The starting design was an antibody Fv modelled against the BRCT domain of the rat DNA repair protein XRCC1.

Target sequence: ELGKILQGVVVVLSGFQNPFRSELRDKALELGAKYRPDWTPDSTHLICAFANTPKYSQVLGLGGRIVRKEWVLDCYRMRRRLPSRRYLM

Starting design: VH: QVQLVQSGAEVKKPGASVKVSCKAFGYTFISHNIHWVRQAPGQGLEWVGWINPELGITNYAQKFQGRVTMTRDTSISTAYMELSRLRSDDTAVYYCARTGGGWGGLAIWGQGTMVTVSS VL: DIQMTQSPSSVSASVGDRVTIACRASESIGNYLNWYQQRPGKAPQLLIYAASRLQSGVPSRFSGSGSGTDFTLTINSLQPEDFATYYCQQVGSLASTFGGGTKLEIK

Here is the predicted structure of the unmutated complex.
């Protein structure tokens, strides 16, 4: 079921501009993820456009998982959960 | 069960190096950062640094820059901390610890490794 | 590195008392603050993360509050097992730091 593919995932986005930012968020939500506008104690994944930014470094140090946008986009296109480790940045 | 098991106590002379190991059990090693924290006898906790085992990226406290190296071997689920040019005030128990979630809390601790630096 | 100041450095209290321990950061760290308990001869244990959230398995008599630079750990109705040293830790910058610790002793 599409809405359960990213069940348990809480995403934060960094480095994307609208309208693409909103489209990416909406796809993650449609896949069953939750969205936060900034990193929170319950956040699980940072979807990041660029490595080595202040947000990237902060989340890496906190122990969050940092992945490229293709993780969400590929899960959406293929209608299944793909291992996020293939998309780590 | 999740645990971190550290290498045994070390006695070193000033100027030497020490390498402490931290083997992870019961979880996916690459999924969590490993921190190193030391505690001199009768003193408080002092953060040394962290390593992300997946990427090998590290961050060290400024006081240890140039003297500490953190590495890992993912094939045996083991993290390492090497401290060089040892001096007597490096005498401490060295802990490894794993984050529990995405807010940097150190939820799982190793048993500690005593490193004694004396002439 | 961000400096963390804990006060008091020690406190004497009796079983059943309410104890408050303070931690101050040298610059704002939002809620990027964790608390640890260390019993003599043991490794530290995580009590509280994100300034106020209880770690799983920690008794509800422990609570944390504060944000920015000023933080408080409160122990309500002190129990014999709570006599230990308590540390705060900031994770608001890439280089983390611990406070100097507060030793809680039996009166």
């Amino acid at each position: 079921e599409l809405g359960k593919i990213l069940q348990g995932v809480v995403v934060v986005l960094s480095g994307f501009q609208n309208p693409f930012r909103s489209e990416l968020r909406d796809k993650a939500l449609e896949l069953g993820a939750k969205y936060r506008p900034d990193w929170t104690p319950d956040s699980t994944h940072l979807i990041c456009a660029f490595a080595n930014t202040p947000k990237y470094s902060q989340v890496l140090g906190l122990g969050g998982r940092i992945v490229r946008k293709e993780w969400v986009l590929d899960c959406y296109r293929m209608r299944r959960r793909l291992p996020s480790r293939r998309y780590l940045m | 069960q999740v645990q971190l098991v550290q290498s045994g106590a070390e006695v070193k002379k000033p100027g030497a190096s020490v390498k402490v190991s931290c083997k992870a059990f019961g979880y996916t090693f690459i999924s969590h950062n490993i921190h190193w924290v030391r505690q001199a006898p009768g003193q408080g906790l002092e953060w040394v640094g962290w390593i992300n085992p997946e990427l090998g990226i590290t961050n060290y406290a400024q006081k240890f820059q140039g003297r500490v190296t953190m590495t890992r071997d993912t094939s045996i689920s083991t993290a390492y901390m090497e401290l060089s040019r040892l001096r007597s005030d490096d005498t401490a128990v060295y802990y490894c610890a794993r984050t529990g979630g995405g807010w940097g809390g150190l939820a799982i601790w190793g048993q500690g490794t005593m490193v004694t630096v004396s002439s | 590195d961000i400096q963390m100041t804990q006060s008091p450095s020690s406190v004497s209290a009796s079983v059943g008392d309410r104890v408050t321990i303070a931690c101050r950061a040298s610059e704002s760290i939002g809620n990027y603050l964790n608390w640890y308990q260390q019993r003599p001869g043991k490794a530290p244990q995580l009590l509280i993360y994100a300034a106020s959230r209880l770690q799983s398995g920690v008794p509800s008599r422990f609570s944390g509050s504060g944000s920015g630079t000023d933080f408080t750990l409160t122990i309500n109705s002190l129990q014999p097992e709570d006599f230990a040293t308590y540390y705060c830790q900031q994770v608001g910058s890439l280089a983390s730091t611990f406070g100097g610790g507060t030793k809680l002793e039996i009166k």

Residues are numbered sequentially along each chain, without an antibody numbering scheme. The Fv sat over a target helix and its neighbouring loops. VH N33 hydrogen-bonded to the backbone of target L60, with VH W50, N52 and I57 gathered around that leucine. The third VH loop reached target W39, T40, P41 and L62, while VL met target P41, S57, Q58 and L62.

All structures and binding changes here were computed, and none was measured. Each candidate was compared with its parent, the best design up to that point.

## Candidate 1: VH 33

Swapping N to E at position 33 of VH gave a large predicted loss. The asparagine had hydrogen-bonded to the backbone of target L60. Glutamate is longer and charged, and cannot donate such a bond, which may have mattered, but the candidate could not be placed reliably.

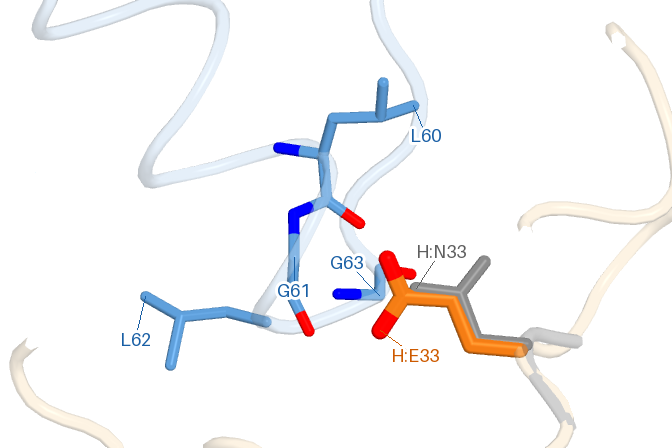
VH N33 (gray) to E (orange), overlaid on the parent's pose, with target L60, G61, L62 and G63 (blue). The close-ups each come from a single predicted structure, whose polar contacts are dashed; the text goes by what most predictions agree on, which may be fewer bonds.

## Candidate 2: VH 30

I to T at position 30 of VH brought a predicted gain and was carried forward. The isoleucine had made no consistent contact, and the threonine only grazed target R65 and R85. A small polar residue may have suited those charged neighbours better, though such faint contacts explained little.

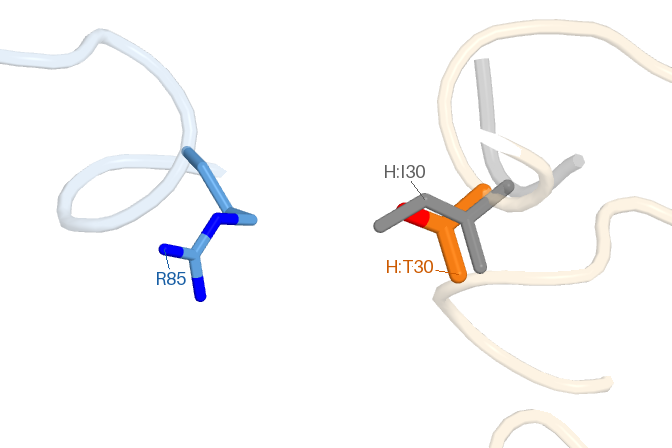
VH I30 to T, with target R85.

## Candidate 3: VH 55 and VL 32

Together, L to D at position 55 of VH and Y to L at position 32 of VL produced a large predicted loss. VH L55 had brushed target Y56, L60 and M89, while VL Y32 had hydrogen-bonded to target Q58 and rested on L62. No dependable pose emerged. A charge beside hydrophobic residues or the missing tyrosine hydroxyl could each have contributed.

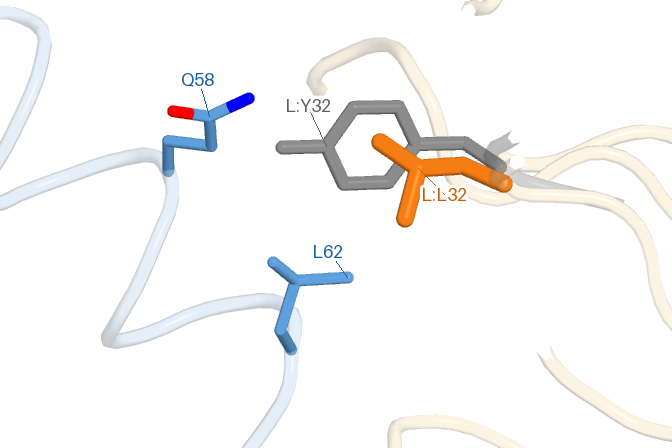
VL Y32 to L, overlaid on the parent's pose, with target Q58 and L62.

## Candidate 4: VH 103

A predicted loss followed W to I at position 103 of VH. The broad tryptophan ring had covered target W39, T40 and P41, whereas isoleucine reached only P41. VL Y32 picked up packing and a hydrogen bond with target W39, apparently too little to compensate.

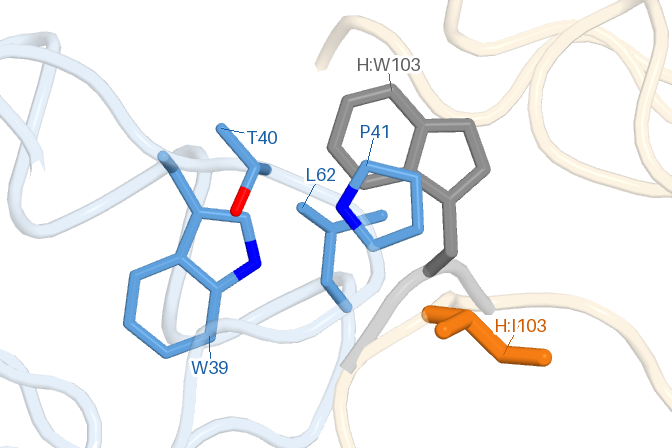
VH W103 to I, with target W39, T40, P41 and L62.

## Candidate 5: VH 50 and 103

This candidate paired W to M at position 50 with W to T at position 103, both in VH, for a predicted loss. VH W50 had lain against target L60 and G61, but methionine merely skimmed L60. Threonine kept only target P41, although VL Y32 gained a bond to the backbone of target W39. Either missing aromatic surface might have been responsible.

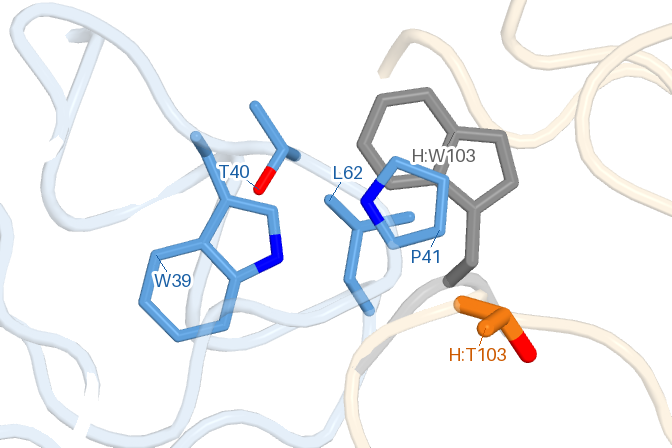
VH W103 to T, with target W39, T40, P41 and L62.

## Candidate 6: VH 54 and 104

In VH, E to R at position 54 and G to A at position 104 yielded a predicted gain, and both entered the parent. The glutamate had lain against target R85 and L88. Arginine kept L88 and hydrogen-bonded to the backbone of target M89. Alanine preserved glycine's backbone bond with target L62 and added packing there, as a methyl group can beside a leucine. VH L55 also settled onto target L60, while VL L94 left target S57. Neither swap could be credited alone.

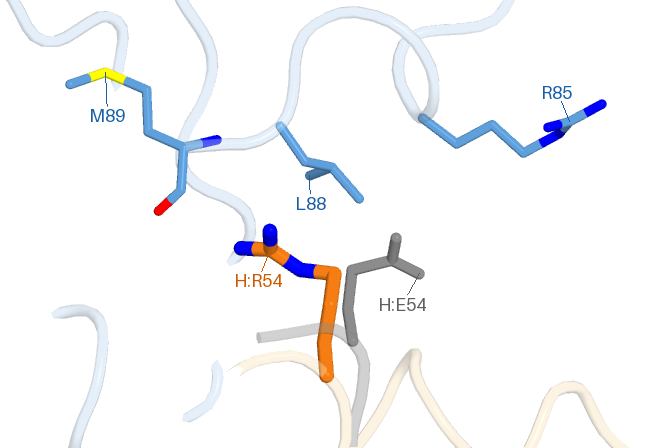
VH E54 to R, with target R85, L88 and M89.

## Candidate 7: VH 33 and 57

Combining N to A at position 33 and I to L at position 57 of VH led to a large predicted loss. Both original residues had engaged target L60, asparagine by a hydrogen bond and isoleucine by packing. The new pose was uncertain. As in candidate 1, losing the amide was a plausible cause, though the second swap clouded that inference.

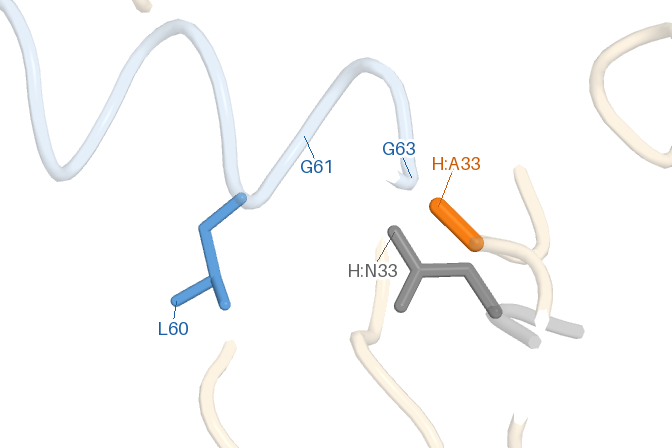
VH N33 to A, with target L60, G61 and G63.

## Candidate 8: VH 103

W to F at position 103 of VH came out as a predicted loss. Phenylalanine still covered target W39, T40 and P41, and its backbone bonded to that of target L62. VH N33 added a bond to the backbone of target G61, and VL L94 regained target S57. These contacts did not explain the result; perhaps the smaller ring buried less surface.

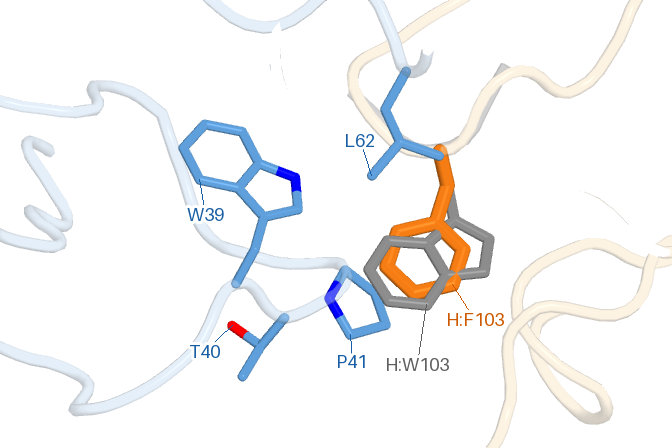
VH W103 to F, with target W39, T40, P41 and L62.

## Candidate 9: VL 32

Changing Y to P at position 32 of VL resulted in a predicted loss. Proline stayed against target L62 but had no hydroxyl to offer target Q58, and it may also have constrained the loop. VH N52 took over from VH L55 against target L60, and VL S93 met target Q58.

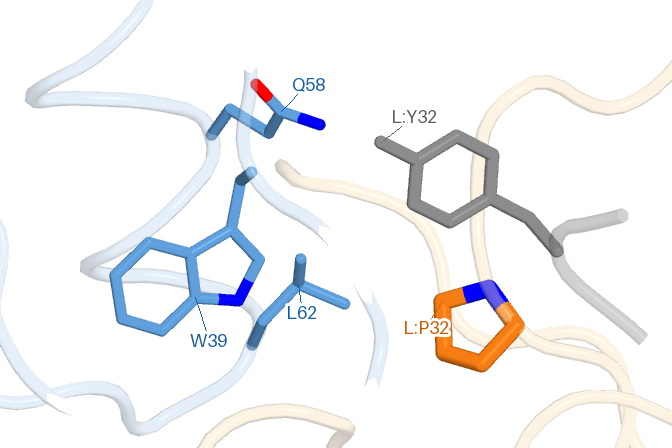
VL Y32 to P, with target W39, Q58 and L62.

## Candidate 10: VH 103

With W to Y at position 103 of VH, the prediction was a loss. Tyrosine held only target P41, suggesting that an aromatic ring alone was insufficient. VL Y32 traded its bond to target Q58 for one to the backbone of target W39, and VL L94 returned to target S57.

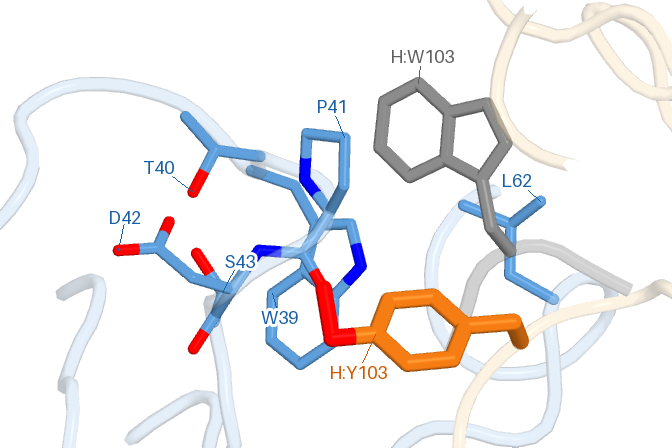
VH W103 to Y, with target W39 through S43 and L62.

## Candidate 11: VH 101

G to H at position 101 of VH left predicted binding essentially unchanged, so the parent stayed. Both residues only brushed target L62 and G63, and the added ring apparently found little to engage.

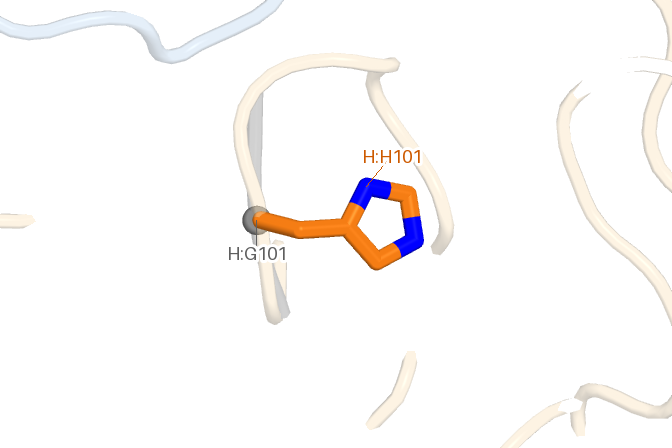
VH G101 to H, with no target residue near enough to draw.

## Candidate 12: VH 103

W to S at position 103 of VH registered a predicted loss. The small serine retained target P41 but gave up W39 and T40. VL N31 and Y32 moved onto target P41 as VL R53 left it, and VL Y32 again bonded to the backbone of target W39 instead of to Q58. This rearrangement seemed a poor substitute for the tryptophan.

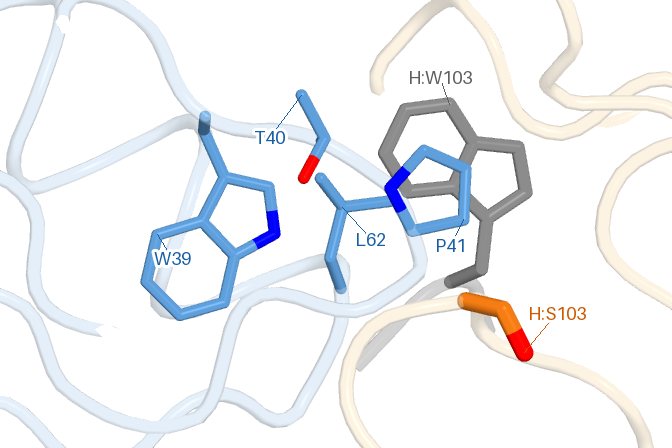
VH W103 to S, with target W39, T40, P41 and L62.

## Candidate 13: VH 55

Swapping L to M at position 55 of VH meant a predicted loss. Leucine had pressed against target L60, while methionine only grazed target Y56 and M89. Although VH R54 gained packing with target M89, the branched leucine probably fitted better than the flexible methionine.

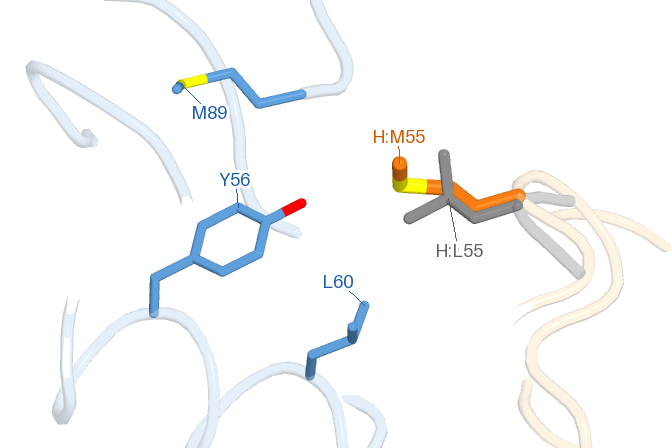
VH L55 to M, with target Y56, L60 and M89.

## Candidate 14: VL 53

R to M at position 53 of VL made no appreciable predicted difference and was not kept. Arginine's packing against target P41 dwindled to a light touch with methionine, suggesting that this contact contributed little.

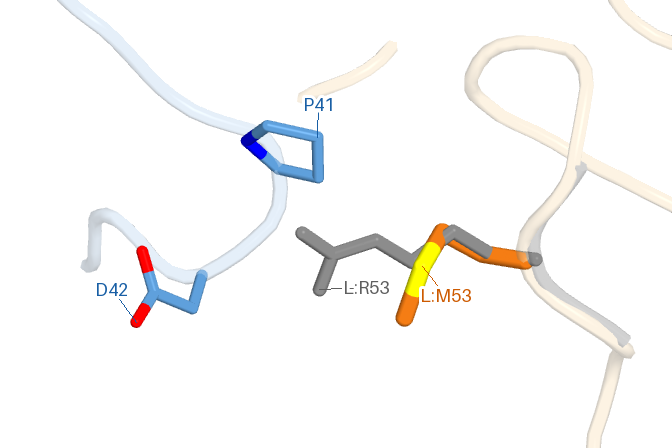
VL R53 to M, with target P41 and D42.

## Candidate 15: VH 102

G to S at position 102 of VH delivered a predicted gain and joined the parent. Serine kept the bond from its backbone to target W39, packed against that residue, and added hydrogen bonds to the backbone of target P41 and S43. Its short hydroxyl side chain seemed well matched to the loop's available peptide groups. VH N33 also gained a bond to the backbone of target G61.

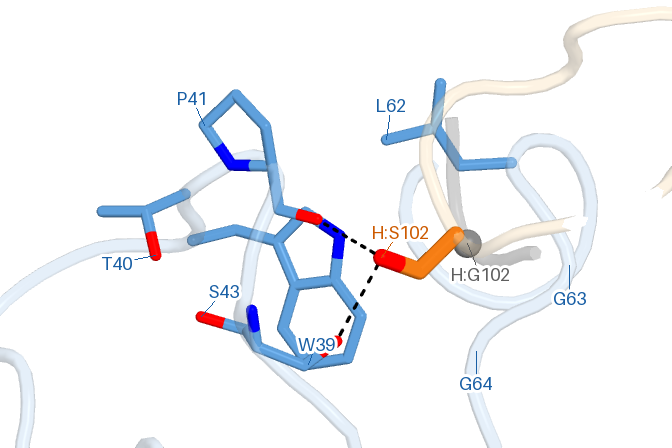
VH G102 to S, with target W39, T40, P41, S43 and L62 through G64.

## Candidate 16: VH 102 and VL 32

S to W at position 102 of VH, alongside Y to V at position 32 of VL, incurred a large predicted loss. Tryptophan abandoned serine's hydrogen bonds and lay against target T44, G64 and R65, perhaps too bulky for the original spot. Valine lost the bond to target Q58 and scarcely reached L62. VH N52 replaced VH L55 against target L60, and VL S93 met target Q58. The two swaps' effects could not be separated.

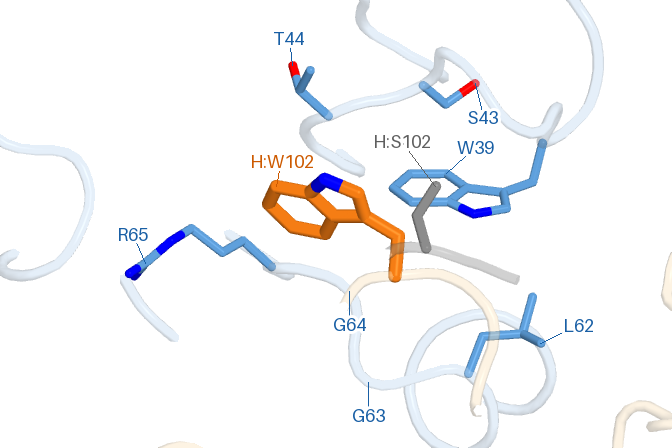
VH S102 to W, with target W39, S43, T44 and L62 through R65.

## Candidate 17: VH 103

W to F at position 103 of VH, now beside VH S102, gave a large predicted loss. Both rings covered target W39, T40 and P41, and the backbone bond with target L62 survived. However, VH S102 lost its bond to target P41, suggesting that tryptophan helped position its neighbour.

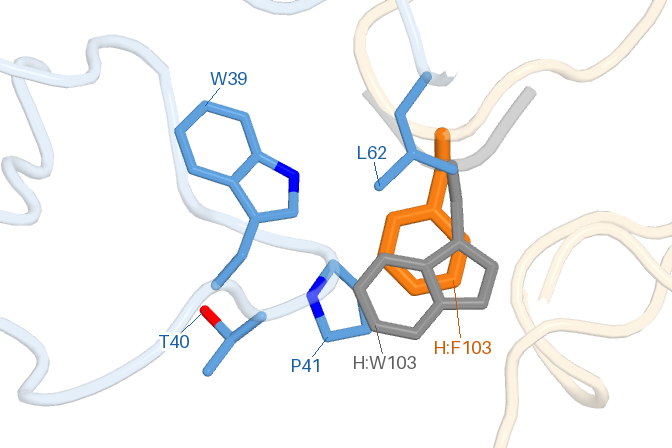
VH W103 to F, with target W39, T40, P41 and L62.

## The final design and the target's preferences

Candidate 15 was the best overall, with a confidently modelled interface and a large predicted gain over the start. It carried four VH swaps: I to T at position 30, E to R at position 54, G to S at position 102 and G to A at position 104.

Final design: VH: QVQLVQSGAEVKKPGASVKVSCKAFGYTFTSHNIHWVRQAPGQGLEWVGWINPRLGITNYAQKFQGRVTMTRDTSISTAYMELSRLRSDDTAVYYCARTGGSWAGLAIWGQGTMVTVSS VL: DIQMTQSPSSVSASVGDRVTIACRASESIGNYLNWYQQRPGKAPQLLIYAASRLQSGVPSRFSGSGSGTDFTLTINSLQPEDFATYYCQQVGSLASTFGGGTKLEIK

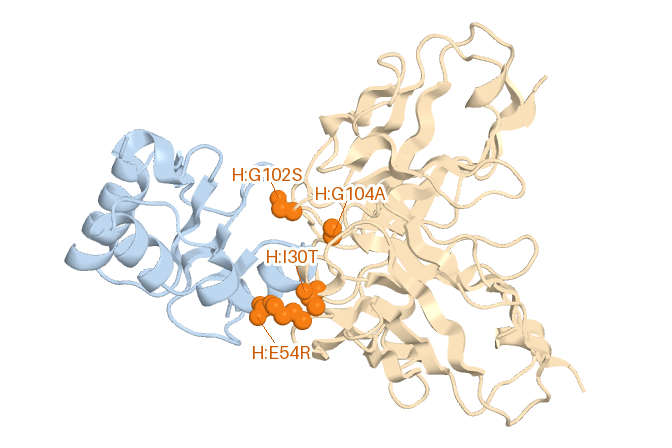
The final complex, with the target pale blue, the binder pale orange and side chains changed from the start as orange spheres.

On the target loop from W39 to S43, the predictions favored a small hydrogen-bonding serine at VH 102 beside a broad tryptophan at VH 103, which no tested replacement matched. Around target L60 and G61, they favored the amide of VH N33 amid hydrophobic VH W50, L55 and I57, although VH 50 and 57 were never varied alone. VL Y32 supplied a hydroxyl for target Q58 and a ring for target L62. VH A104 against target L62 and VH R54 against target L88 were favored as a pair, and threonine was preferred at the peripheral VH 30.

The swaps at VH 101 and VL 53 mattered little. The predictions argued against an acid at VH 33, anything smaller at VH 103, methionine at VH 55 and proline at VL 32. Less certainly, because the evidence came from paired swaps, they also disfavored bulk at VH 102, an acid at VH 55 and aliphatic side chains at VL 32.